Biochemist: The target is a protozoan/cyanobacterial globin family protein from Pseudomonadota.

Target sequence: MRALIACLSLVVATAMAPQPAAALSDDALYRALGEKAGIERVIETLLHRSLADPRIADTFEGANFERLEEKLVLQICELAGGPCVYDGLSMADSHMGQELTTAHFNALVENLRAAMAAEGVGFRAQNRLLALLAPMHRDVVTKP

Starting minibinder: QELDPWDRMGEFIRRFDENISDWEVSYEFEDDDDGNPILYVKAKKGDETRAFIVTADDLDEFDDDFDLDAEEVRALLQ

Predicted starting complex, target first:
């Protein structure tokens, strides 16, 4: 099956040497995020932005933010290939009883991207993390 | 063969980003009325900006393993 890729745009000649399969190692994203300390700063900024964001702030009502921050750091660290082990509830169990929408998911992702940009995380690392988060939509969103 | 559209969207992002450099690419998620993903892609390189949309139907037209290569990625940025 041929994809309908109808628009050819500007040349990215160096990006067009995809023969090397190892563009990112197992821990490259972790390092690009600034390791655990960088992830901690990103998550802190994410939570501050999200608490100020009327689109999603209500979803954090009643949360223990110190614990939430700790669990999010472990989760992102593990997803990025870092040396962490997420020890919290599954994504489905963590959100049991909430009526989360795609709009909530998108707002959180937008705030996460802004938090990473504010911490100087490059666009490739941001995009890699987003690629890993997209599949979690099905475990988080209960009301599309 | 029957991957969740959101899984396929994540794989598209990975493959597209792997085959592009010197562009700053951003992705924004949305959904249609049925809950299927819509992805807004914006790419910047210097003063040039390109933008396109990837829908669930577009994802169905890609190879099952999303074997996007550099020529296909370049076509999306035209």
């Amino acid at each position: 099956m041929r994809a309908l890729i109808a628009c050819l745009s500007l040349v990215v000649a160096t990006a067009m040497a995809p023969q090397p399969a190892a563009a990112l190692s197992d821990d490259a994203l972790y390092r690009a995020l600034g390791e655990k300390a960088g992830i901690e700063r990103v998550i802190e900024t994410l939570l501050h932005r999200s608490l100020a964001d009327p689109r999603i702030a209500d979803t954090f009502e009643g949360a223990n933010f110190e614990r939430l921050e700790e669990k999010l750091v472990l989760q992102i660290c593990e997803l990025a290939g870092g040396p962490c082990v997420y020890d919290g509830l599954s994504m489905a169990d963590s959100h049991m009883g909430q009526e989360l929408t795609t709009a909530h998911f998108n707002a959180l992702v937008e705030n996460l991207r802004a938090a990473m940009a504010a911490e100087g995380v490059g666009f490739r690392a941001q995009n890699r993390l987003l690629a890993l988060l997209a599949p979690m939509h099905r475990d988080v969103v209960t009301k599309p | 063969q029957e991957l969740d559209p959101w899984d396929r969207m994540g794989e598209f992002i990975r493959r597209f980003d792997e085959n592009i450099s010197d562009w700053e690419v951003s992705y924004e998620f949305e959904d249609d009325d049925d809950g299927n993903p819509i992805l807004y892609v914006k790419a910047k390189k210097g003063d040039e900006t390109r933008a396109f949309i990837v829908t669930a139907d577009d994802l169905d037209e890609f190879d099952d393993d999303f074997d996007l290569d550099a020529e296909e990625v370049r076509a999306l940025l035209q």

Structural biologist: The structures and binding effects are all model predictions, so experiments could show something different.

Biochemist: The first step changes the binder's aspartate 4 to glutamate and serine 26 to threonine. Asp4, in a loop, grazes the target's Arg138; Ser26, on the first strand, grazes its Arg113 and Asn127.

Structural biologist: The pair is predicted to be neutral, so the starting design remains the current lead. The binder shifts, with Glu4 resting against Arg138 and Thr26 brushing the target's Phe123. Both mutations largely preserve the original chemistry.

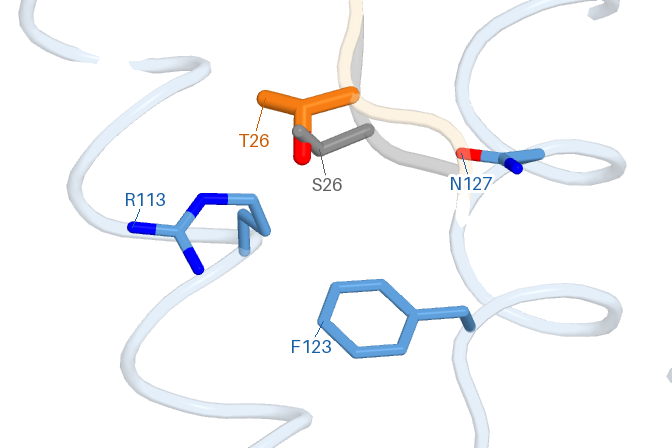
Serine 26 to threonine near Arg113, Phe123 and Asn127, with the old side chain gray, the new one orange and target residues blue. Here and below, any dashes link polar atoms that lie close in one sampled model; the text goes by what most predictions agree on, which may be fewer bonds.

Biochemist: What about serine 21 to proline, glutamate 72 to aspartate, arginine 74 to alanine and leucine 76 to methionine? Ser21 is in a loop, the others in the third helix, and none steadily touches the target.

Structural biologist: They are predicted to be neutral and are not kept. In a shifted pose, Pro21 grazes the target's Arg124, which gains a backbone hydrogen bond with binder Trp23. The helix positions stay clear of the interface.

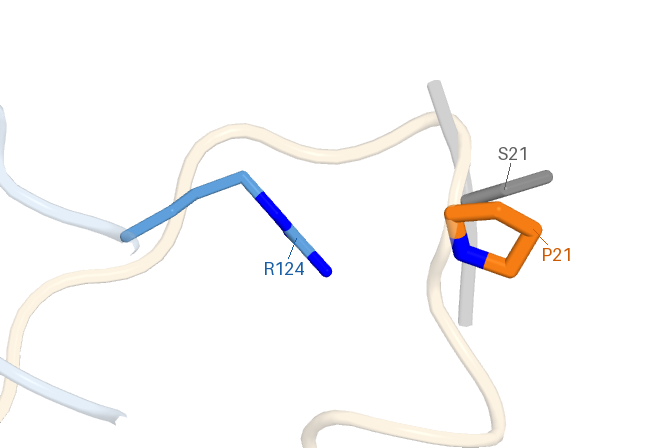
Serine 21 to proline beside target Arg124.

Biochemist: Next come isoleucine 13 to valine, aspartate 22 to serine, glutamate 48 to alanine and aspartate 63 to asparagine. Only Ile13, in the first helix, has a steady contact, against the target's Ala131.

Structural biologist: This set is predicted to be deleterious and is dropped. No reliable binding pose emerges. Valine may be too short to fill the space, though removing negative charges could also matter.

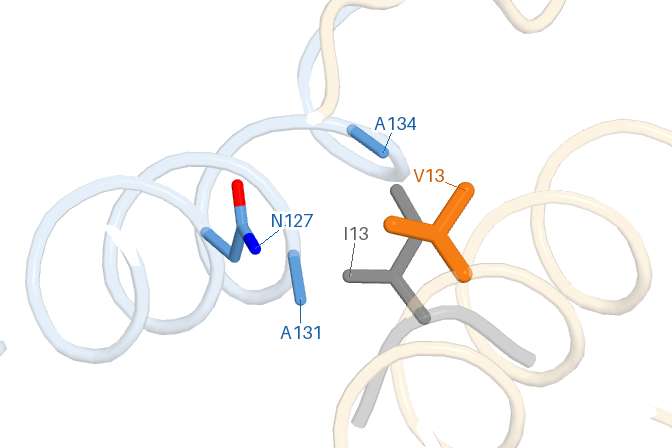
Isoleucine 13 to valine near target Asn127, Ala131 and Ala134.

Biochemist: And tryptophan 6 to tyrosine with tyrosine 40 to arginine? Trp6, in the first helix, lies against the target's His137, while Tyr40, on the second strand, has no lasting contact.

Structural biologist: Together they are predicted to be strongly beneficial and give us a new current lead. The binder repositions so that Tyr6 packs against the target's Thr102, Phe105 and His137 and hydrogen-bonds to its Asn106. Binder Glu28 gains a salt bridge to target Arg113, while binder Asp31 loses its packing on Thr102. Tyrosine's ring and hydroxyl seem to suit this partly polar patch. Arg40 makes no steady contact, but an indirect contribution remains possible.

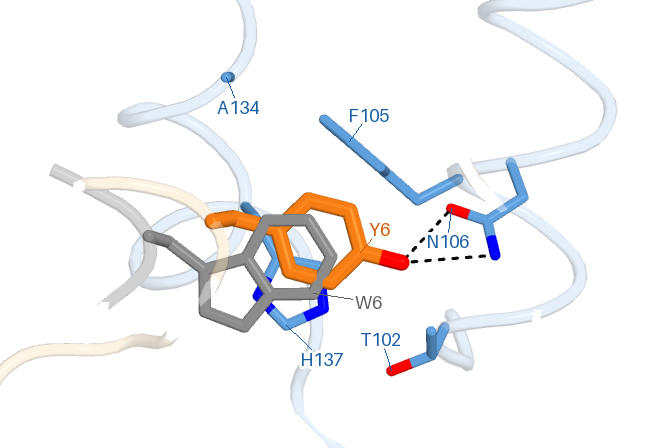
Tryptophan 6 to tyrosine among target Thr102, Phe105, Asn106, Ala134 and His137.

Biochemist: From that lead, take aspartate 7 to leucine, aspartate 17 to asparagine, isoleucine 20 to leucine and tyrosine 27 to glutamate. On the target, Asp7 touches Pro135 and forms a salt bridge with Arg138. Asp17 pairs with Arg124 and hydrogen-bonds to Asn127, Ile20 has a backbone bond with Arg124, and Tyr27 leans on Asn127.

Structural biologist: The combination is predicted to be strongly deleterious, leaving the lead unchanged. The binder has no dependable placement. Neutralizing both first-helix aspartates removes their salt bridges, a plausible cause, although the ring at 27 is lost too.

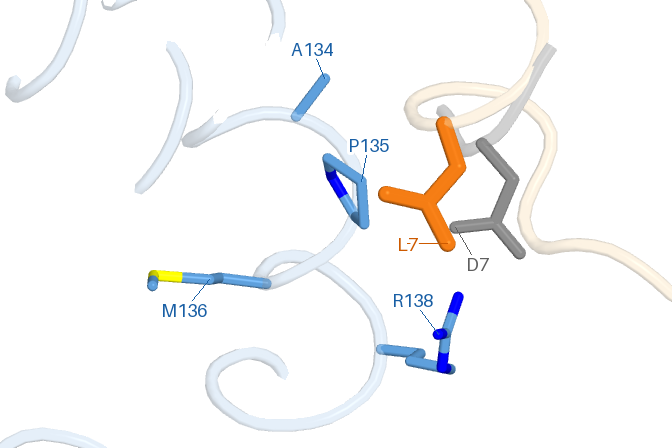
Aspartate 7 to leucine near target Ala134, Pro135, Met136 and Arg138.

Biochemist: How do tyrosine 6 to histidine and glutamate 24 to arginine fare? Tyr6 occupies the target's Phe105 patch, and Glu24, on the first strand, rests on its Phe123.

Structural biologist: The lead stays, because these are predicted to be strongly deleterious. His6 sits instead against the target's Pro135, His137 and Arg138, hydrogen-bonding to His137. Arg24 still meets Phe123, but binder Glu28 loses its salt bridge. The smaller ring probably cannot bridge Phe105 and Asn106, though the charge reversal may contribute.

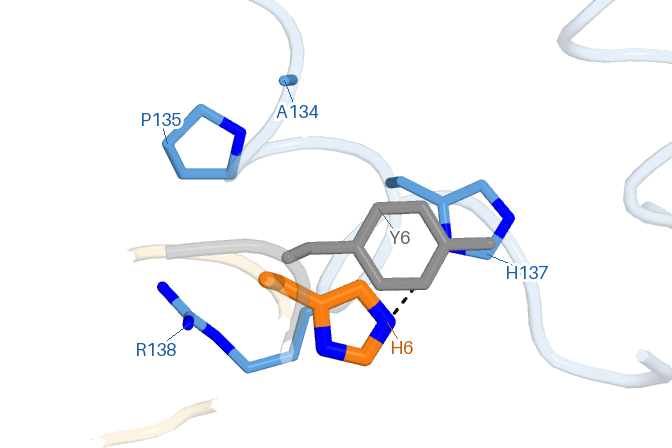
Tyrosine 6 to histidine near target Ala134, Pro135, His137 and Arg138.

Biochemist: Now aspartate 17 to tyrosine and tyrosine 27 to methionine. Both old residues contact the target's Asn127, and Asp17 also pairs with its Arg124.

Structural biologist: That is predicted to be deleterious and is set aside. Tyr17 lies on the target's Asn127, Leu130 and Ala131, while Met27 only skims its Asn106. The binder moves, pulling Tyr6 away from Thr102, Phe105 and Asn106. The new packing apparently cannot repay that loss and the missing salt bridge.

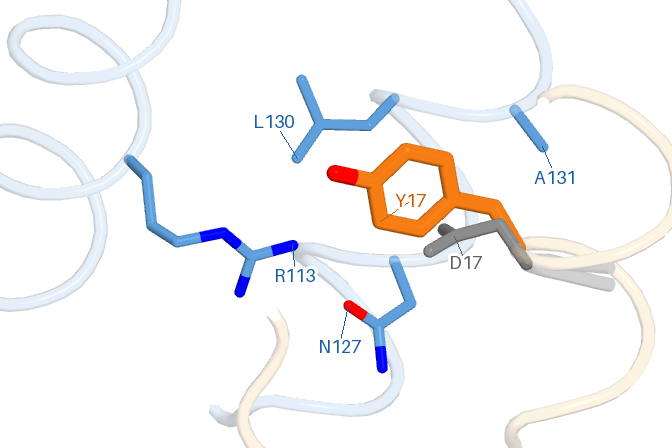
Aspartate 17 to tyrosine near target Arg113, Asn127, Leu130 and Ala131.

Biochemist: Consider aspartate 7 to tyrosine, isoleucine 13 to glutamine, serine 21 to aspartate and glutamate 24 to valine. Their present target partners are Pro135 and Arg138 for Asp7, Asn127 and Ala131 for Ile13, Arg124 through a backbone bond for Ser21, and Phe123 for Glu24.

Structural biologist: This step is predicted to be strongly deleterious, so we keep the lead. The complex has no convincing arrangement. Losing the charge at 7 and making a hydrophobic contact polar at 13 are both plausible causes.

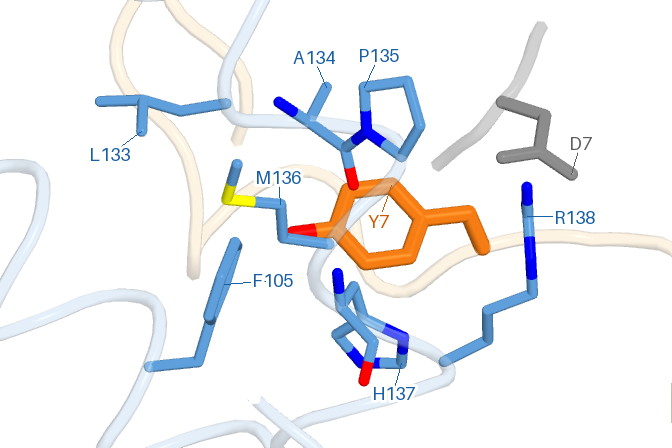
Aspartate 7 to tyrosine near target Phe105 and residues Leu133 through Arg138.

Biochemist: What of tyrosine 6 to glutamate, glutamate 24 to aspartate, glutamate 28 to aspartate and phenylalanine 29 to valine? Tyr6 and Phe29 share the target's Phe105 and Asn106, with Phe29 also covering its Val109 and Ala134. Glu24 meets target Phe123, and Glu28 target Arg113.

Structural biologist: These are predicted to be strongly deleterious and are discarded. No trustworthy pose remains. Removing both rings probably leaves the hydrophobic patch poorly covered.

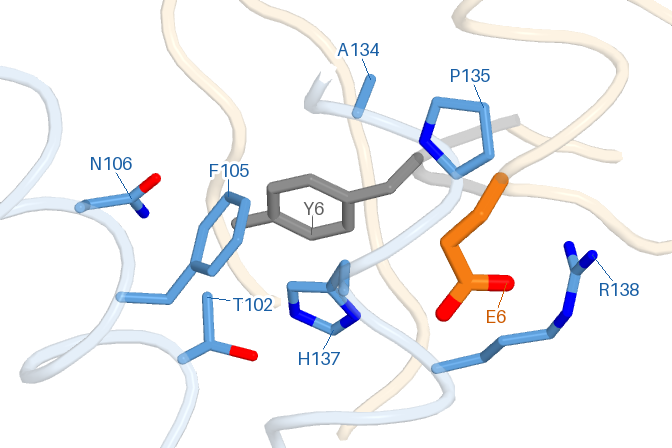
Tyrosine 6 to glutamate near target Thr102, Phe105, Asn106 and His137.

Biochemist: Then tyrosine 6 to lysine with tyrosine 27 to phenylalanine? Tyr6 sits at the target's Phe105, Asn106 and His137, and Tyr27 at its Asn127.

Structural biologist: Again the effect is predicted to be strongly deleterious, and the lead stands. The binder's position becomes uncertain. Position 27 loses only a hydroxyl, so I suspect the flexible, charged lysine replacing a well-seated ring.

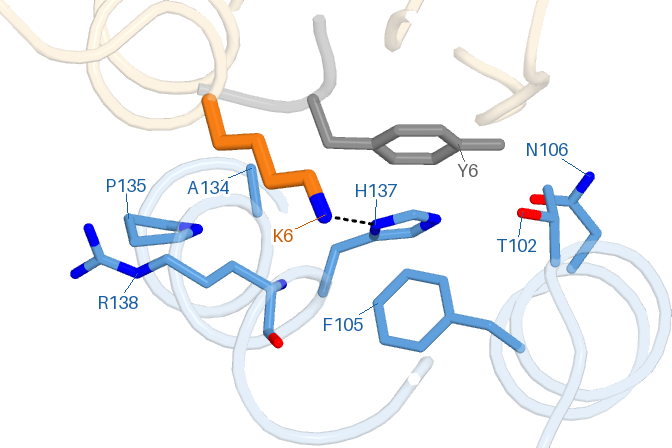
Tyrosine 6 to lysine near target Thr102, Phe105, Asn106 and His137.

Biochemist: Another step combines isoleucine 13 to tyrosine, isoleucine 20 to tryptophan, glutamate 24 to phenylalanine and serine 26 to glutamine. On the target, Ile13 contacts Asn127 and Ala131, Ile20 bonds to Arg124 and Glu24 meets Phe123, while Ser26 grazes Arg113, Phe123 and Asn127.

Structural biologist: It is predicted to be strongly deleterious and goes no further. There is no credible pose to inspect. Every replacement is larger, so crowding is a reasonable guess.

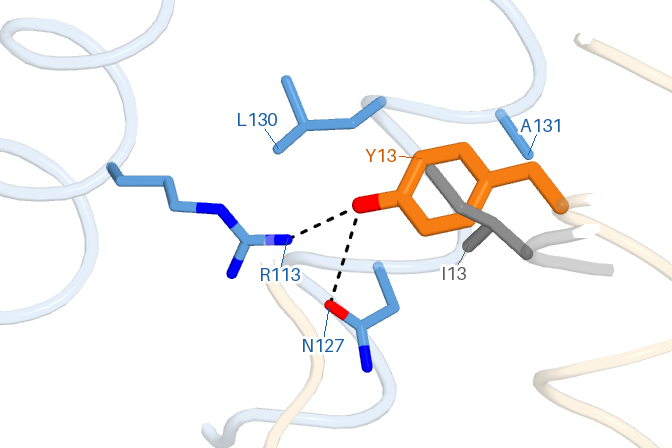
Isoleucine 13 to tyrosine near target Arg113, Asn127, Leu130 and Ala131.

Biochemist: How about aspartate 4 to threonine and arginine 15 to lysine? In this lead, Asp4 packs against and hydrogen-bonds to the target's His137 and Arg138, the latter at its backbone. Arg15, in the first helix, has no stable contact.

Structural biologist: The pair is predicted to be beneficial and becomes the current lead. Yet Thr4 only brushes Arg138, and Lys15 has no steady partner. The contacts don't explain the gain.

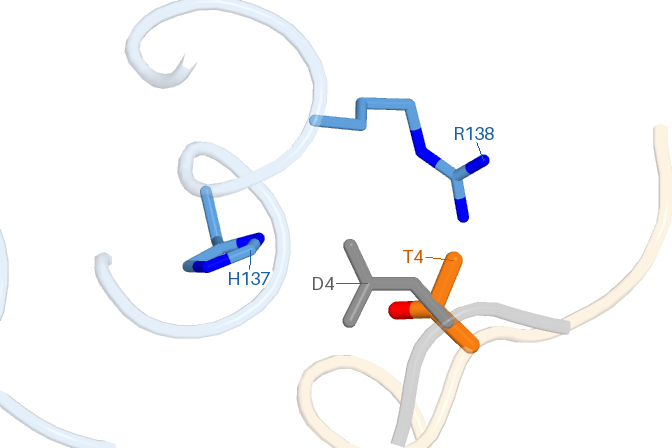
Aspartate 4 to threonine beside target His137 and Arg138.

Biochemist: Next are aspartate 7 to tyrosine and phenylalanine 29 to asparagine. Asp7 pairs with the target's Arg138, and Phe29 covers its Phe105, Asn106, Val109 and Ala134.

Structural biologist: Both are left behind, as the step is predicted to be strongly deleterious. No well-defined pose appears. The lost salt bridge, a small polar amide facing a hydrophobic surface, or both could be responsible.

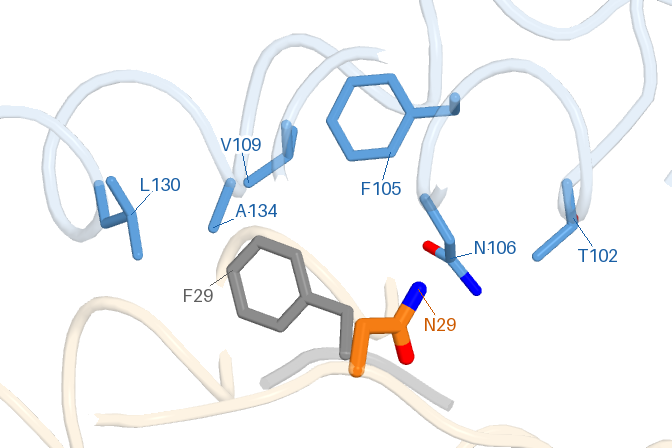
Phenylalanine 29 to asparagine near target Phe105, Asn106, Val109 and Ala134.

Biochemist: And glutamate 24 to aspartate with asparagine 36 to glutamate? Glu24 rests on the target's Phe123; Asn36, on the second strand, has no regular partner.

Structural biologist: That is predicted to be neutral, so the lead holds. Asp24 still reaches Phe123 and Glu36 stays off the interface, suggesting either acid fits at 24.

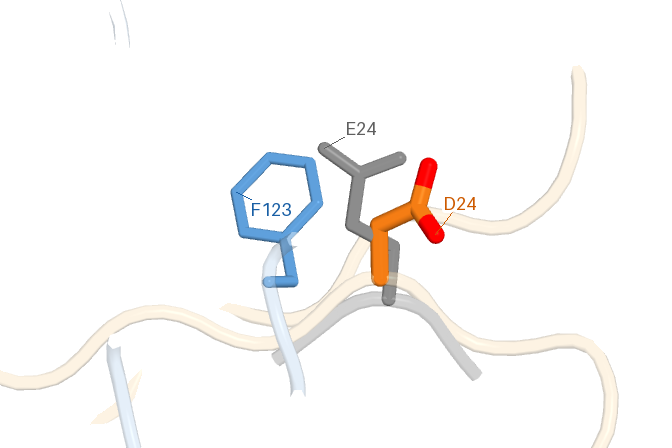
Glutamate 24 to aspartate beside target Phe123.

Biochemist: What follows from arginine 14 to valine and phenylalanine 29 to methionine? Arg14, in the first helix, grazes the target's Ala131, and Phe29 spans its Phe105, Asn106, Val109 and Ala134.

Structural biologist: The change is predicted to be neutral and is not adopted. Val14 skims the target's Arg128 and Ala131, Met29 settles on its Leu130 and Ala134, and binder Ile20 gains packing against Arg124. A long hydrophobic side chain seems able to stand in for the ring.

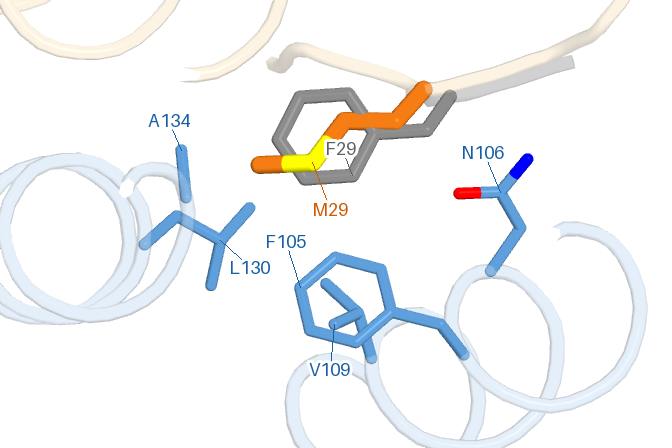
Phenylalanine 29 to methionine near target Phe105, Val109, Leu130 and Ala134.

Biochemist: Now glutamate 24 to aspartate, glutamate 30 to aspartate, aspartate 31 to leucine and isoleucine 53 to threonine. Glu24 meets the target's Phe123, Glu30 and Asp31 graze its Asn106, and Asp31 also brushes its Thr102. Ile53, on the third strand, makes no steady contact.

Structural biologist: This set is predicted to be beneficial and becomes the current lead. Leu31 packs against Thr102, while Asp24, Asp30 and Thr53 behave like their predecessors. Binder Glu28 loses its salt bridge to target Arg113. Leucine may suit threonine's methyl group, but no variant isolates its effect.

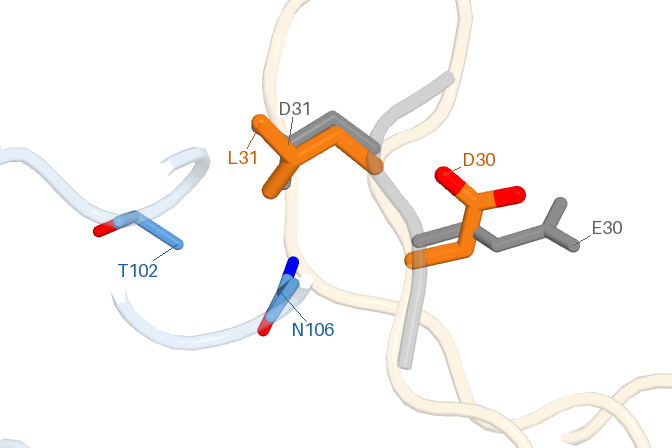
Aspartate 31 to leucine and glutamate 30 to aspartate beside target Thr102 and Asn106.

Biochemist: Which design is best overall?

Structural biologist: That one, with a confidently modelled interface and predicted binding far better than the start. It carries Thr4, Tyr6, Lys15, Asp24, Asp30, Leu31, Arg40 and Thr53.

Final sequence: QELTPYDRMGEFIRKFDENISDWDVSYEFDLDDDGNPILRVKAKKGDETRAFTVTADDLDEFDDDFDLDAEEVRALLQ

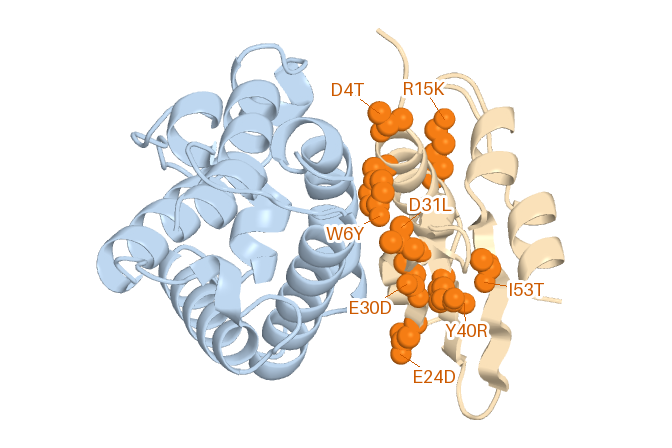
The final complex, with the target pale blue, the binder pale orange and side chains that differ from the start as orange spheres.

Biochemist: So what does this target want from a binder?

Structural biologist: The predictions favor a first helix and first strand that together cover the target's helical face. They favor tyrosine at binder position 6, against target Phe105 and Asn106, a large hydrophobic residue at 29 near target Ala134, and possibly leucine at 31 against target Thr102. They also support keeping Asp7 opposite the target's Arg138, Ile13 against its Ala131, Asp17 by its Arg124 and Asn127, and Tyr27 on Asn127. Either acid serves at 24.

They disfavor histidine or charged residues at 6, valine or asparagine at 29, losing the acids at 7 and 17, and adding bulk at several interface positions at once. Each preference is an inference from mutations made in groups. Binder Glu28 also ends up near the target's like-charged Glu110, a possible repulsion to watch.